A tyrosine on one of the strands of a putative lumazine-binding protein from Moraxellaceae marks the site of interest. It belongs to a patch of aromatic and aliphatic side chains, bordered by a helix that mixes hydrophobic and charged residues. The binder is a 69-residue miniprotein. All structures and outcomes here are computed predictions, and real molecules may bind differently.

The target's sequence is: MSELAAIEAVIHAYFQGLHQGNPDLVQKAFLPEAEIFGYYEGELVTITLREYLNILKRQSPPVLLGEEFDMLISGIDQIGRIASVRTRYLFQALRYTEYLALLNIDGDWKIVNKTFHHDPD

The starting binder is: RTIREKLRAKLIFIARQIPNPGDPEDNRIERLIRSPDVDDFEEGADLFIDRYPEVFDGDEDVEAFRRSR

Here is the predicted structure of the unmutated complex.
């Protein structure tokens, strides 16, 4: 499997975790130390992976709300053991754009940082 | 950012992630946390944290908020 294909597999598992409300899929895609930063309704949000997983365990996921799966990778830039991925997806009636930073750690690609915003901002 | 400002942004984000449409207590909490009045925000934050304790377990912003009072 190419490095790009391996990265895509990690991101698609992450998408399934978001859409299905499966925190284990999201957790497996991330390094435990990963941090999440973004803008929500114009305000800076900073959370840890632990906090993010606690939210996911409690929320009503897109699949239970009848929302269509609409999540795509819009770009991948990989050099050696680092990568940057741009995503775009529908989640709970908002359109998100994210940049994900990944590292290859012992042969496994892991998300170490997520930045996000949604439209309309 | 102040502890209150950081927590407010997080609580608004979480309130939109855990929907319970039409529940009067959830609606009241969201109204309080969105209020510009400091007393309203602090009441709303306390109510929200107590209502969803598992979401906030180990949350450093919650711990800092509680220590500041």
């Amino acid at each position: 499997m190419s490095e790009l294909a391996a990265i895509e597999a990690v991101i698609h598992a992450y998408f399934q975790g978001l859409h299905q409300g499966n925190p284990d899929l999201v957790q497996k895609a991330f390094l435990p130390e990963a941090e999440i930063f973004g803008y929500y309704e114009g305000e800076l949000v900073t959370i840890t992976l632990r906090e993010y997983l606690n939210i996911l365990k409690r929320q009503s996921p897109p699949v239970l709300l009848g929302e269509e799966f609409d999540m795509l990778i819009s770009g991948i830039d990989q050099i050696g053991r680092i990568a940057s991925v741009r995503t775009r997806y529908l989640f709970q009636a908002l359109r998100y754009t994210e940049y994900l930073a990944l590292l290859n750690i012992d042969g496994d690609w892991k998300i170490v940082n997520k930045t996000f915003h949604h439209d309309p901002d | 950012r102040t502890i209150r400002e950081k927590l407010r942004a997080k609580l608004i984000f979480i309130a939109r992630q855990i929907p319970n449409p039409g529940d009067p207590e959830d609606n009241r909490i969201e109204r309080l946390i969105r209020s510009p009045d400091v007393d309203d925000f602090e009441e709303g934050a306390d109510l929200f944290i107590d209502r969803y304790p598992e979401v906030f377990d180990g949350d450093e912003d919650v711990e800092a908020f509680r220590r500041s009072r």

The binder's first helix lies across the site, with Phe13 against the target's Tyr40, Val45, Ile55 and Phe116. Binder loops cover the target's Arg58, while the binder's Lys10 and Arg34 form salt bridges with the target's Glu51 and Glu41, respectively.

The first round changes binder Phe13 to Ala, and the design is predicted to bind far worse. It cannot be placed reliably on the target, so there are no new contacts to inspect. A methyl group presumably leaves empty most of the hydrophobic space that the ring fills.

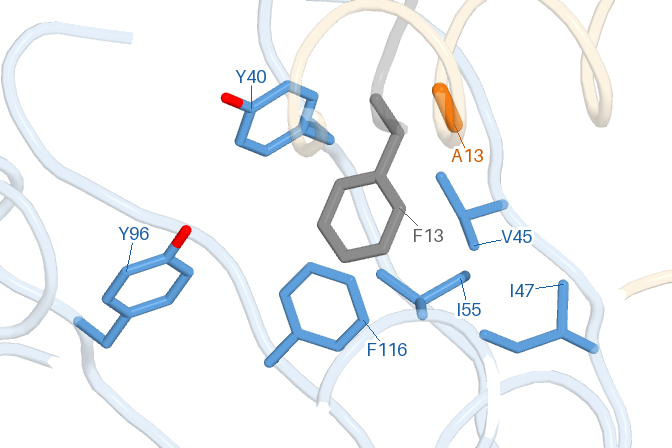
Phe13 to Ala near target Tyr40, Val45 and Phe116, with the old side chain gray, the new one orange and target residues blue. Throughout, dashed lines are the polar contacts of just the one model drawn; only those that persist from model to model count as bonds in the text.

Changing Ile12 to Met, in the same binder helix, leaves predicted binding about the same. Either side chain only grazes the target's Tyr40 and Glu41. Nearby, binder Arg16 gains a hydrogen bond to the backbone of target Gln92 and a contact with Leu94, while binder Phe13 loses target Ile55. The rearrangement brings no net benefit, and the starting design stays.

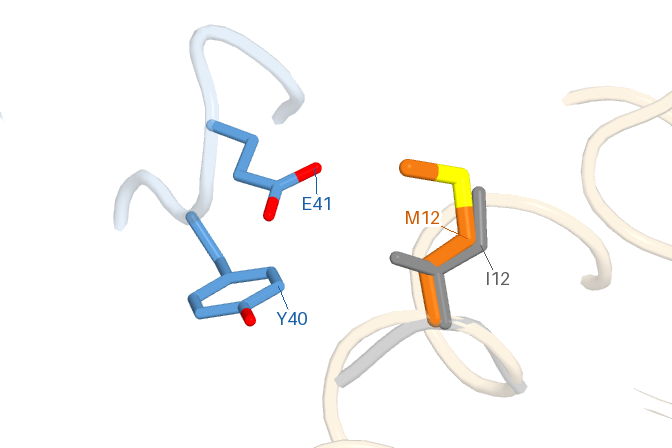
Ile12 to Met beside target Tyr40 and Glu41.

With Gln17 to Asn, at the end of that helix, the binder is predicted to bind far worse. The glutamine rests against target Ile55 and has a backbone hydrogen bond with target Gln92, whereas the asparagine variant has no dependable placement. A side chain one methylene shorter probably offers too little nonpolar surface here.

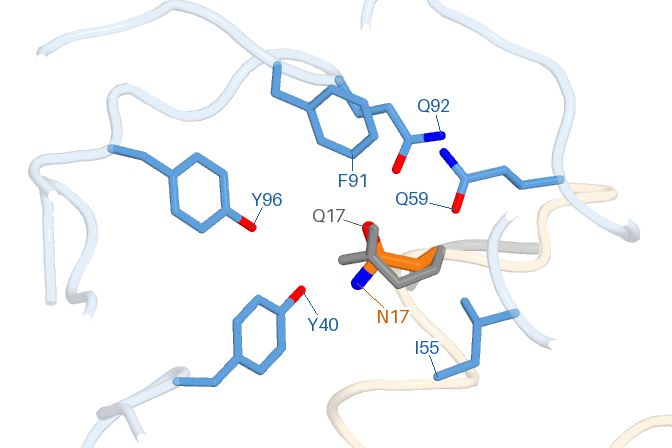
Gln17 to Asn among target Ile55, Phe91 and Gln92.

The next round takes Gln17 to Ile, and this design is predicted to bind better. Isoleucine keeps the contact with target Ile55, though the backbone hydrogen bond goes. Elsewhere, binder Val55 reaches target Ile55 as Phe13 leaves it, and binder Arg16 engages target Gln92 and Leu94. Those Arg16 contacts also appear with Met12, to no advantage, so the likelier explanation is a better hydrophobic fit around target Ile55. This becomes the best design so far.

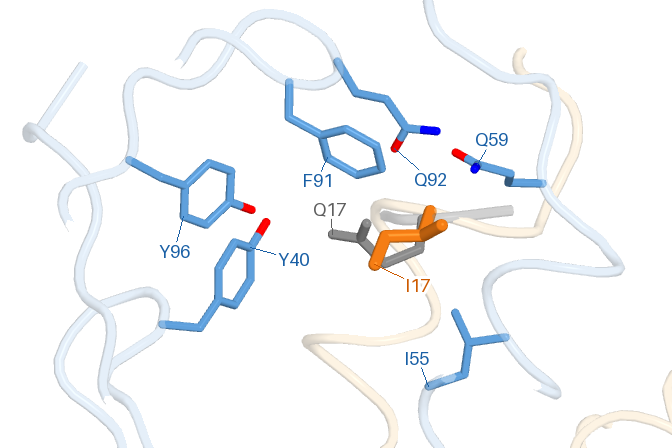
Gln17 to Ile among target Ile55, Phe91 and Gln92.

On that background, Ile18 to Ala makes predicted binding far worse. Ile18 sits in the loop just after the binder's first helix and leans on the target's Ile55 and Arg58. With alanine, no convincing complex forms in the model, which suggests that this spot needs more aliphatic bulk than a methyl group.

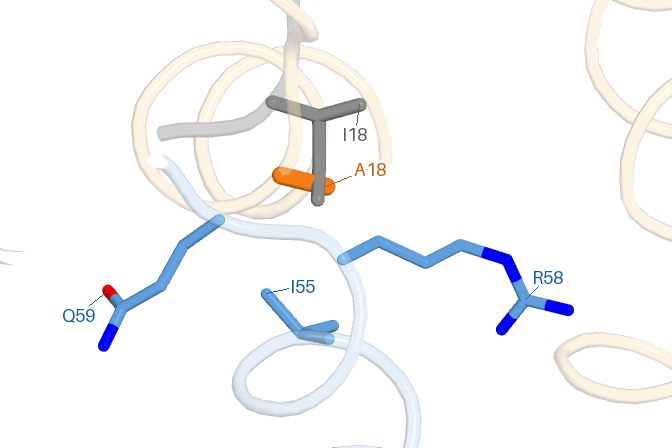
Ile18 to Ala next to target Ile55, Arg58 and Gln59.

A binder carrying Phe13 to Ile is also predicted to bind far worse, and its position on the target is uncertain. Hydrophobicity alone seems insufficient. A shorter, branched side chain probably cannot reproduce the fit of a flat ring among the target's Tyr40, Val45 and Phe116.

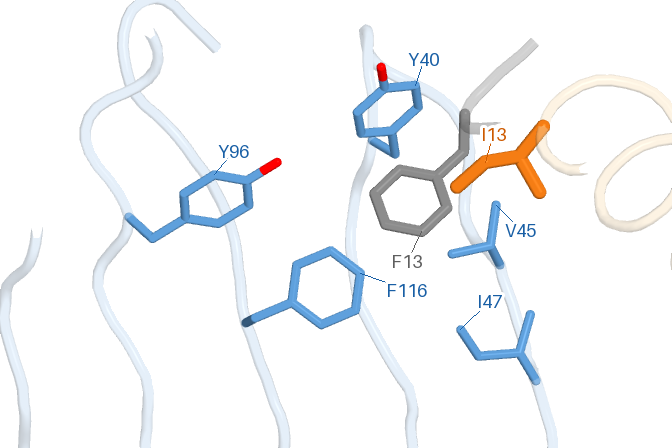
Phe13 to Ile amid target Tyr40, Val45 and Phe116.

Two substitutions then come together, Ala9 to Glu in the binder's first helix and Arg34 to Lys in its second, and the pair is predicted to bind far worse. Ala9 just brushes the target strand from Glu43 to Val45, where a glutamate could be crowded or repelled. Lysine keeps the charge of Arg34 but has less reach toward target Glu41. With no trustworthy placement and two changes at once, either could be responsible.

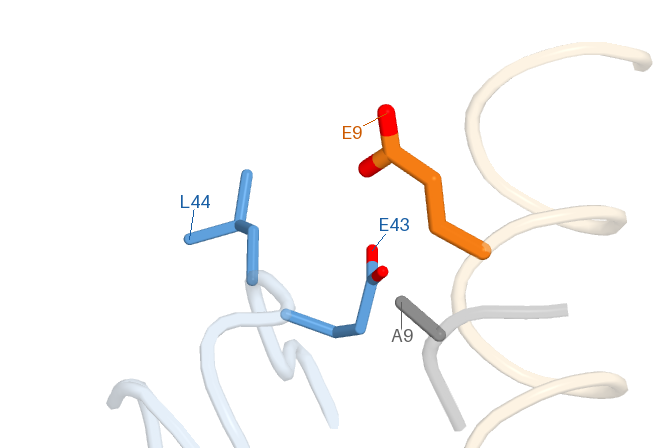
Ala9 to Glu beside target Glu43 and Leu44.

Combining Phe13 to His with Arg16 to Asp gives a binder predicted to bind far worse, again without a well-defined complex. Histidine puts a smaller, more polar ring into the hydrophobic patch. Aspartate lacks the length that lets Arg16 lie along target Tyr40 and Leu94 and donate a hydrogen bond to the Gln92 backbone. Both are plausible costs, and this round cannot separate them.

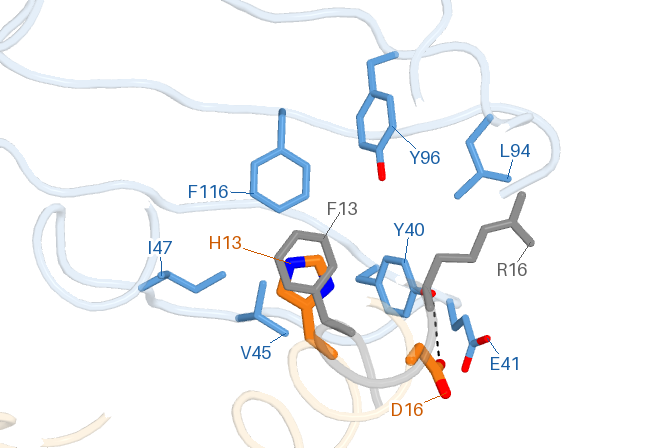
Phe13 to His and Arg16 to Asp, with target Tyr40, Val45, Leu94 and Phe116.

For Lys10 to Glu together with Phe13 to Tyr, predicted binding is far worse, and the binder's placement is unresolved. Lys10, on the first helix, touches target Ile47 and pairs with Glu51, so reversing its charge could turn attraction into repulsion. Tyrosine keeps the ring but adds a hydroxyl that may be hard to bury. The loss cannot be assigned to either alone.

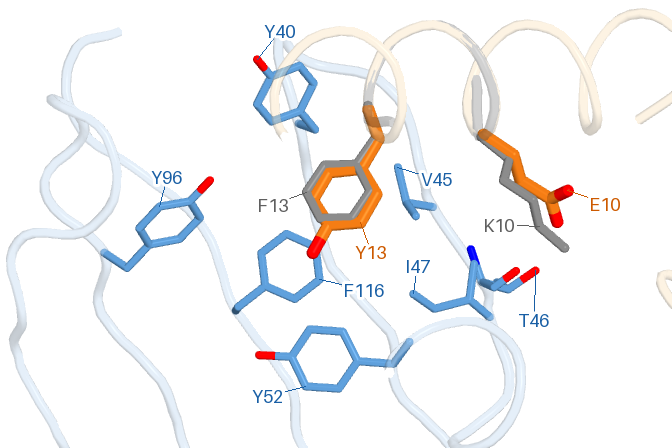
Lys10 to Glu and Phe13 to Tyr, with target Tyr40, Val45, Ile47 and Phe116.

Taking binder Ile17 to Met yields a design predicted to bind far worse. Methionine still meets target Ile55, adds Phe91 and restores the backbone hydrogen bond with Gln92. Its neighbours lose ground, however: binder Arg16 lets go of target Gln92 and Leu94, and binder Ile12 leaves target Tyr40. The longer, more flexible chain may unsettle the helix's seating, though the contacts do not fully explain so large a drop. Ile17 stays.

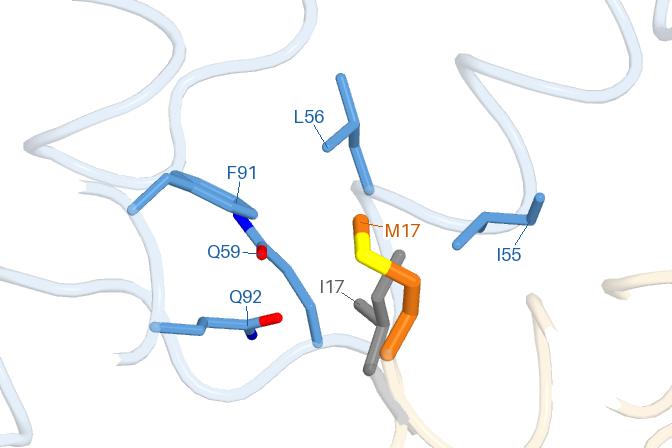
Ile17 to Met among target Ile55, Phe91 and Gln92.

In a later binder loop, Val55 to Leu is predicted to bind worse. Valine lies against the target's Ile55 and Arg58, whereas leucine keeps Arg58 but trades Ile55 for Asn54. Binder Ile18 also loses target Ile55, and the salt bridge from binder Asp57 to target Arg50 breaks. The extra carbon seems to shift the loop along the target helix.

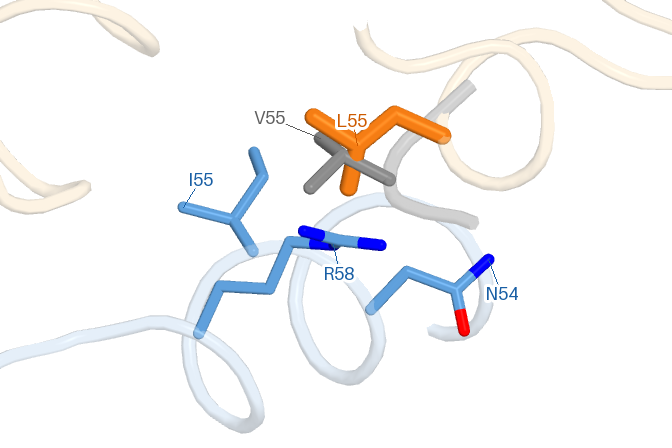
Val55 to Leu against target Asn54, Ile55 and Arg58.

Nearby in the binder, Asp59 to Lys makes predicted binding far worse. The aspartate touches target Glu51 despite their like charges, so on electrostatics alone lysine would look attractive. Yet it forms no salt bridge or any other lasting contact with the target, and binder Val55 loses target Ile55. New contacts from binder Phe13 and Glu54 do not compensate. Perhaps the aspartate helps shape its own loop.

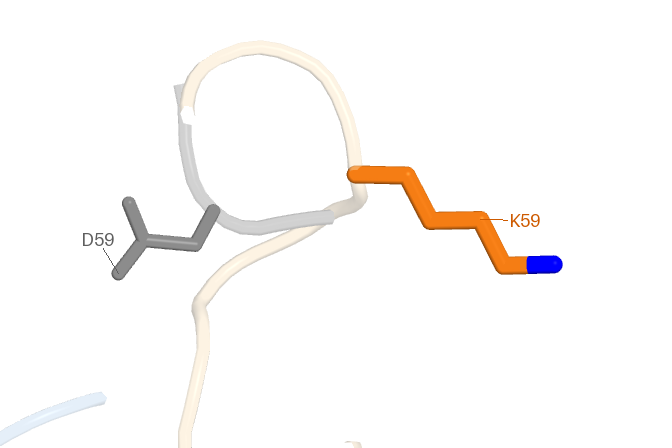
Asp59 to Lys, with the old binder laid onto the new pose and no target residue close enough to draw.

When binder Ala9 goes to Phe, the design is predicted to bind far worse and cannot be positioned with any certainty. Alanine's light contact with target Glu43, Leu44 and Val45 need not mean there is a cavity to fill. A large ring probably collides with that strand.

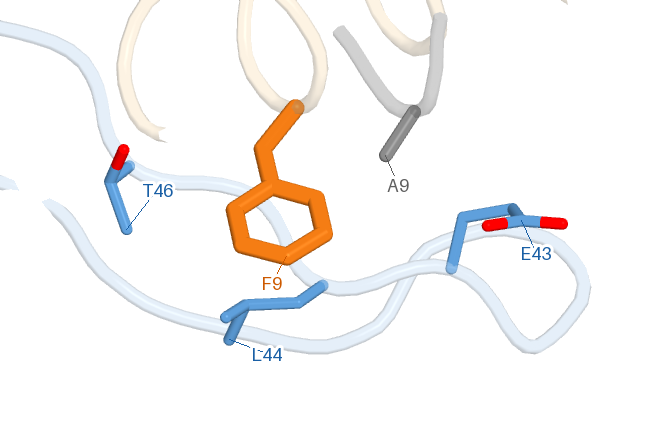
Ala9 to Phe beside target Glu43, Leu44 and Thr46.

The single substitution Arg34 to Gln is likewise predicted to bind far worse, with no reliable arrangement of the two chains. Neutral, shorter glutamine cannot make the binder's salt bridge to target Glu41. That points to the ion pair as an anchor, although it does not tell us whether lysine alone would serve.

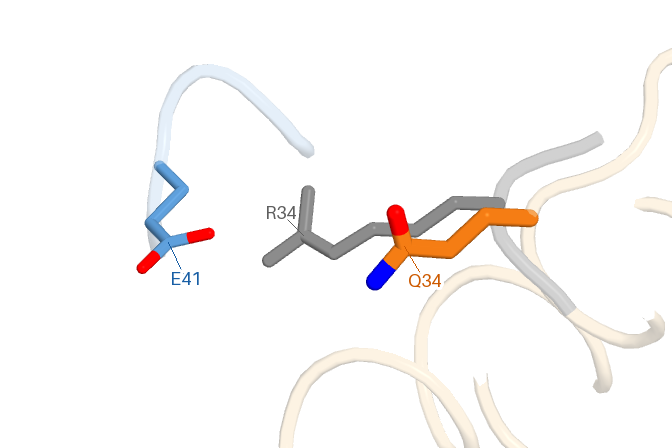
Arg34 to Gln opposite target Glu41.

The next round pairs Arg16 to His with Ile18 to Val, and the binder is predicted to bind better. Histidine keeps the contacts with target Tyr40 and Leu94, rests against Gln92, and hydrogen bonds to Tyr96 in place of the Gln92 backbone. Valine still reaches target Ile55 and Arg58, and between the two substitutions binder Ile17 gains target Phe91. The more compact side chains may let this end of the helix settle more snugly, but neither can take the credit alone. Both are carried into the best design so far.

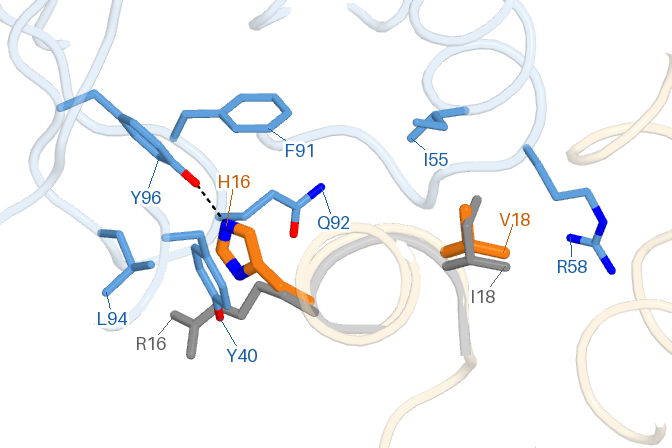
Arg16 to His and Ile18 to Val, with target Tyr40, Ile55, Arg58, Gln92 and Tyr96.

Asp39 to Ala, in the binder's third helix, leaves predicted binding essentially unchanged. Neither residue makes a persistent contact with the target, which fits the outcome, and the substitution is not kept.

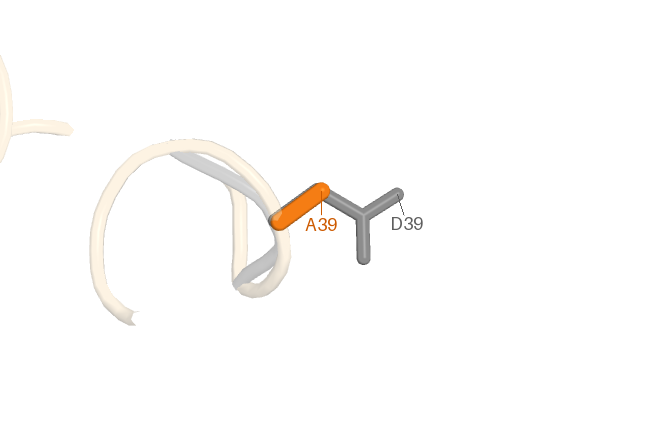
Asp39 to Ala, with no target residue near enough to show.

A binder with His16 to Arg and Glu43 to Ala is predicted to bind about as well as the best design so far. Arginine keeps target Tyr40 and Leu94 and returns its hydrogen bond from Tyr96 to the Gln92 backbone. Binder position 43, in the third helix, has no stable target contact either way, while binder Glu60 gains a backbone hydrogen bond with target Glu51. This hints that Val18 matters more than His16 in the earlier gain, though the second substitution clouds the comparison. Neither change is adopted.

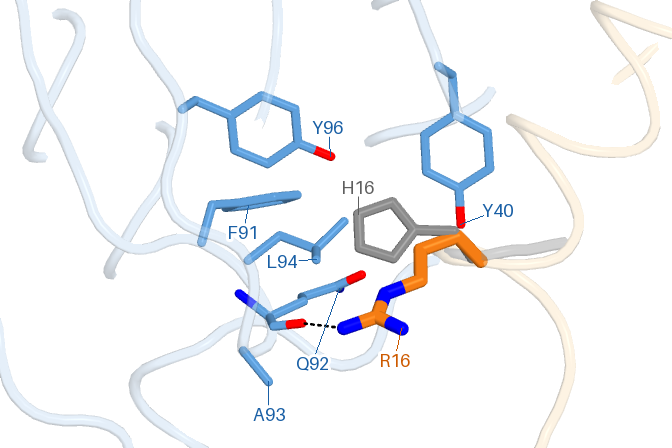
His16 to Arg among target Tyr40, Gln92, Leu94 and Tyr96.

Changing the binder's loop residue Asp57 to Glu makes little difference to predicted binding. Aspartate has a salt bridge with target Arg50 and backbone hydrogen bonds with Arg50 and Asn54, while glutamate only skims both. These polar contacts apparently add little, perhaps because water competes for them. Asp57 remains.

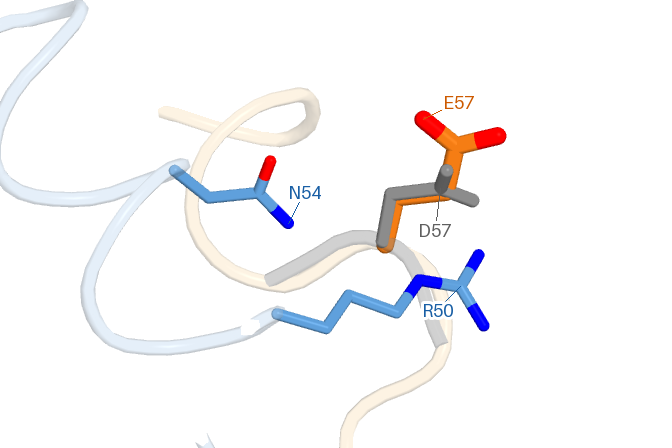
Asp57 to Glu beside target Arg50 and Asn54.

The best design overall carries Arg16 to His, Gln17 to Ile and Ile18 to Val, and it is predicted to bind far better than the starting binder.

Its sequence is: RTIREKLRAKLIFIAHIVPNPGDPEDNRIERLIRSPDVDDFEEGADLFIDRYPEVFDGDEDVEAFRRSR

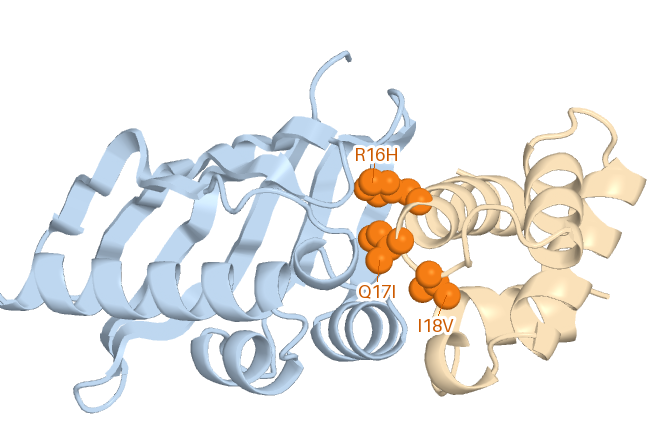
The whole final complex, with the target pale blue, the binder pale orange and the side chains that differ from the start as orange spheres.

Against this target, the predictions favor a helix with closely fitted hydrophobic side chains. Binder position 13 wants phenylalanine against target Tyr40, Val45 and Phe116, with alanine and isoleucine both poor replacements. Position 17 does best with isoleucine against target Ile55 and Phe91, ahead of either amide or methionine. Valines at binder positions 18 and 55 suit target Ile55 and Arg58, whereas alanine looks too small at 18 and leucine too large at 55. Position 16 accepts histidine or arginine, each able to lie against target Tyr40 and Leu94 while making a hydrogen bond.

Around that core, the predictions favor keeping binder Arg34 opposite target Glu41 and, less certainly, Lys10 opposite target Glu51. They argue against bulk at binder position 9 and against lysine in place of Asp59, however inviting that charge reversal looks. Binder positions 12, 39, 43 and 57 tolerate the substitutions tried but show no predicted gain from them.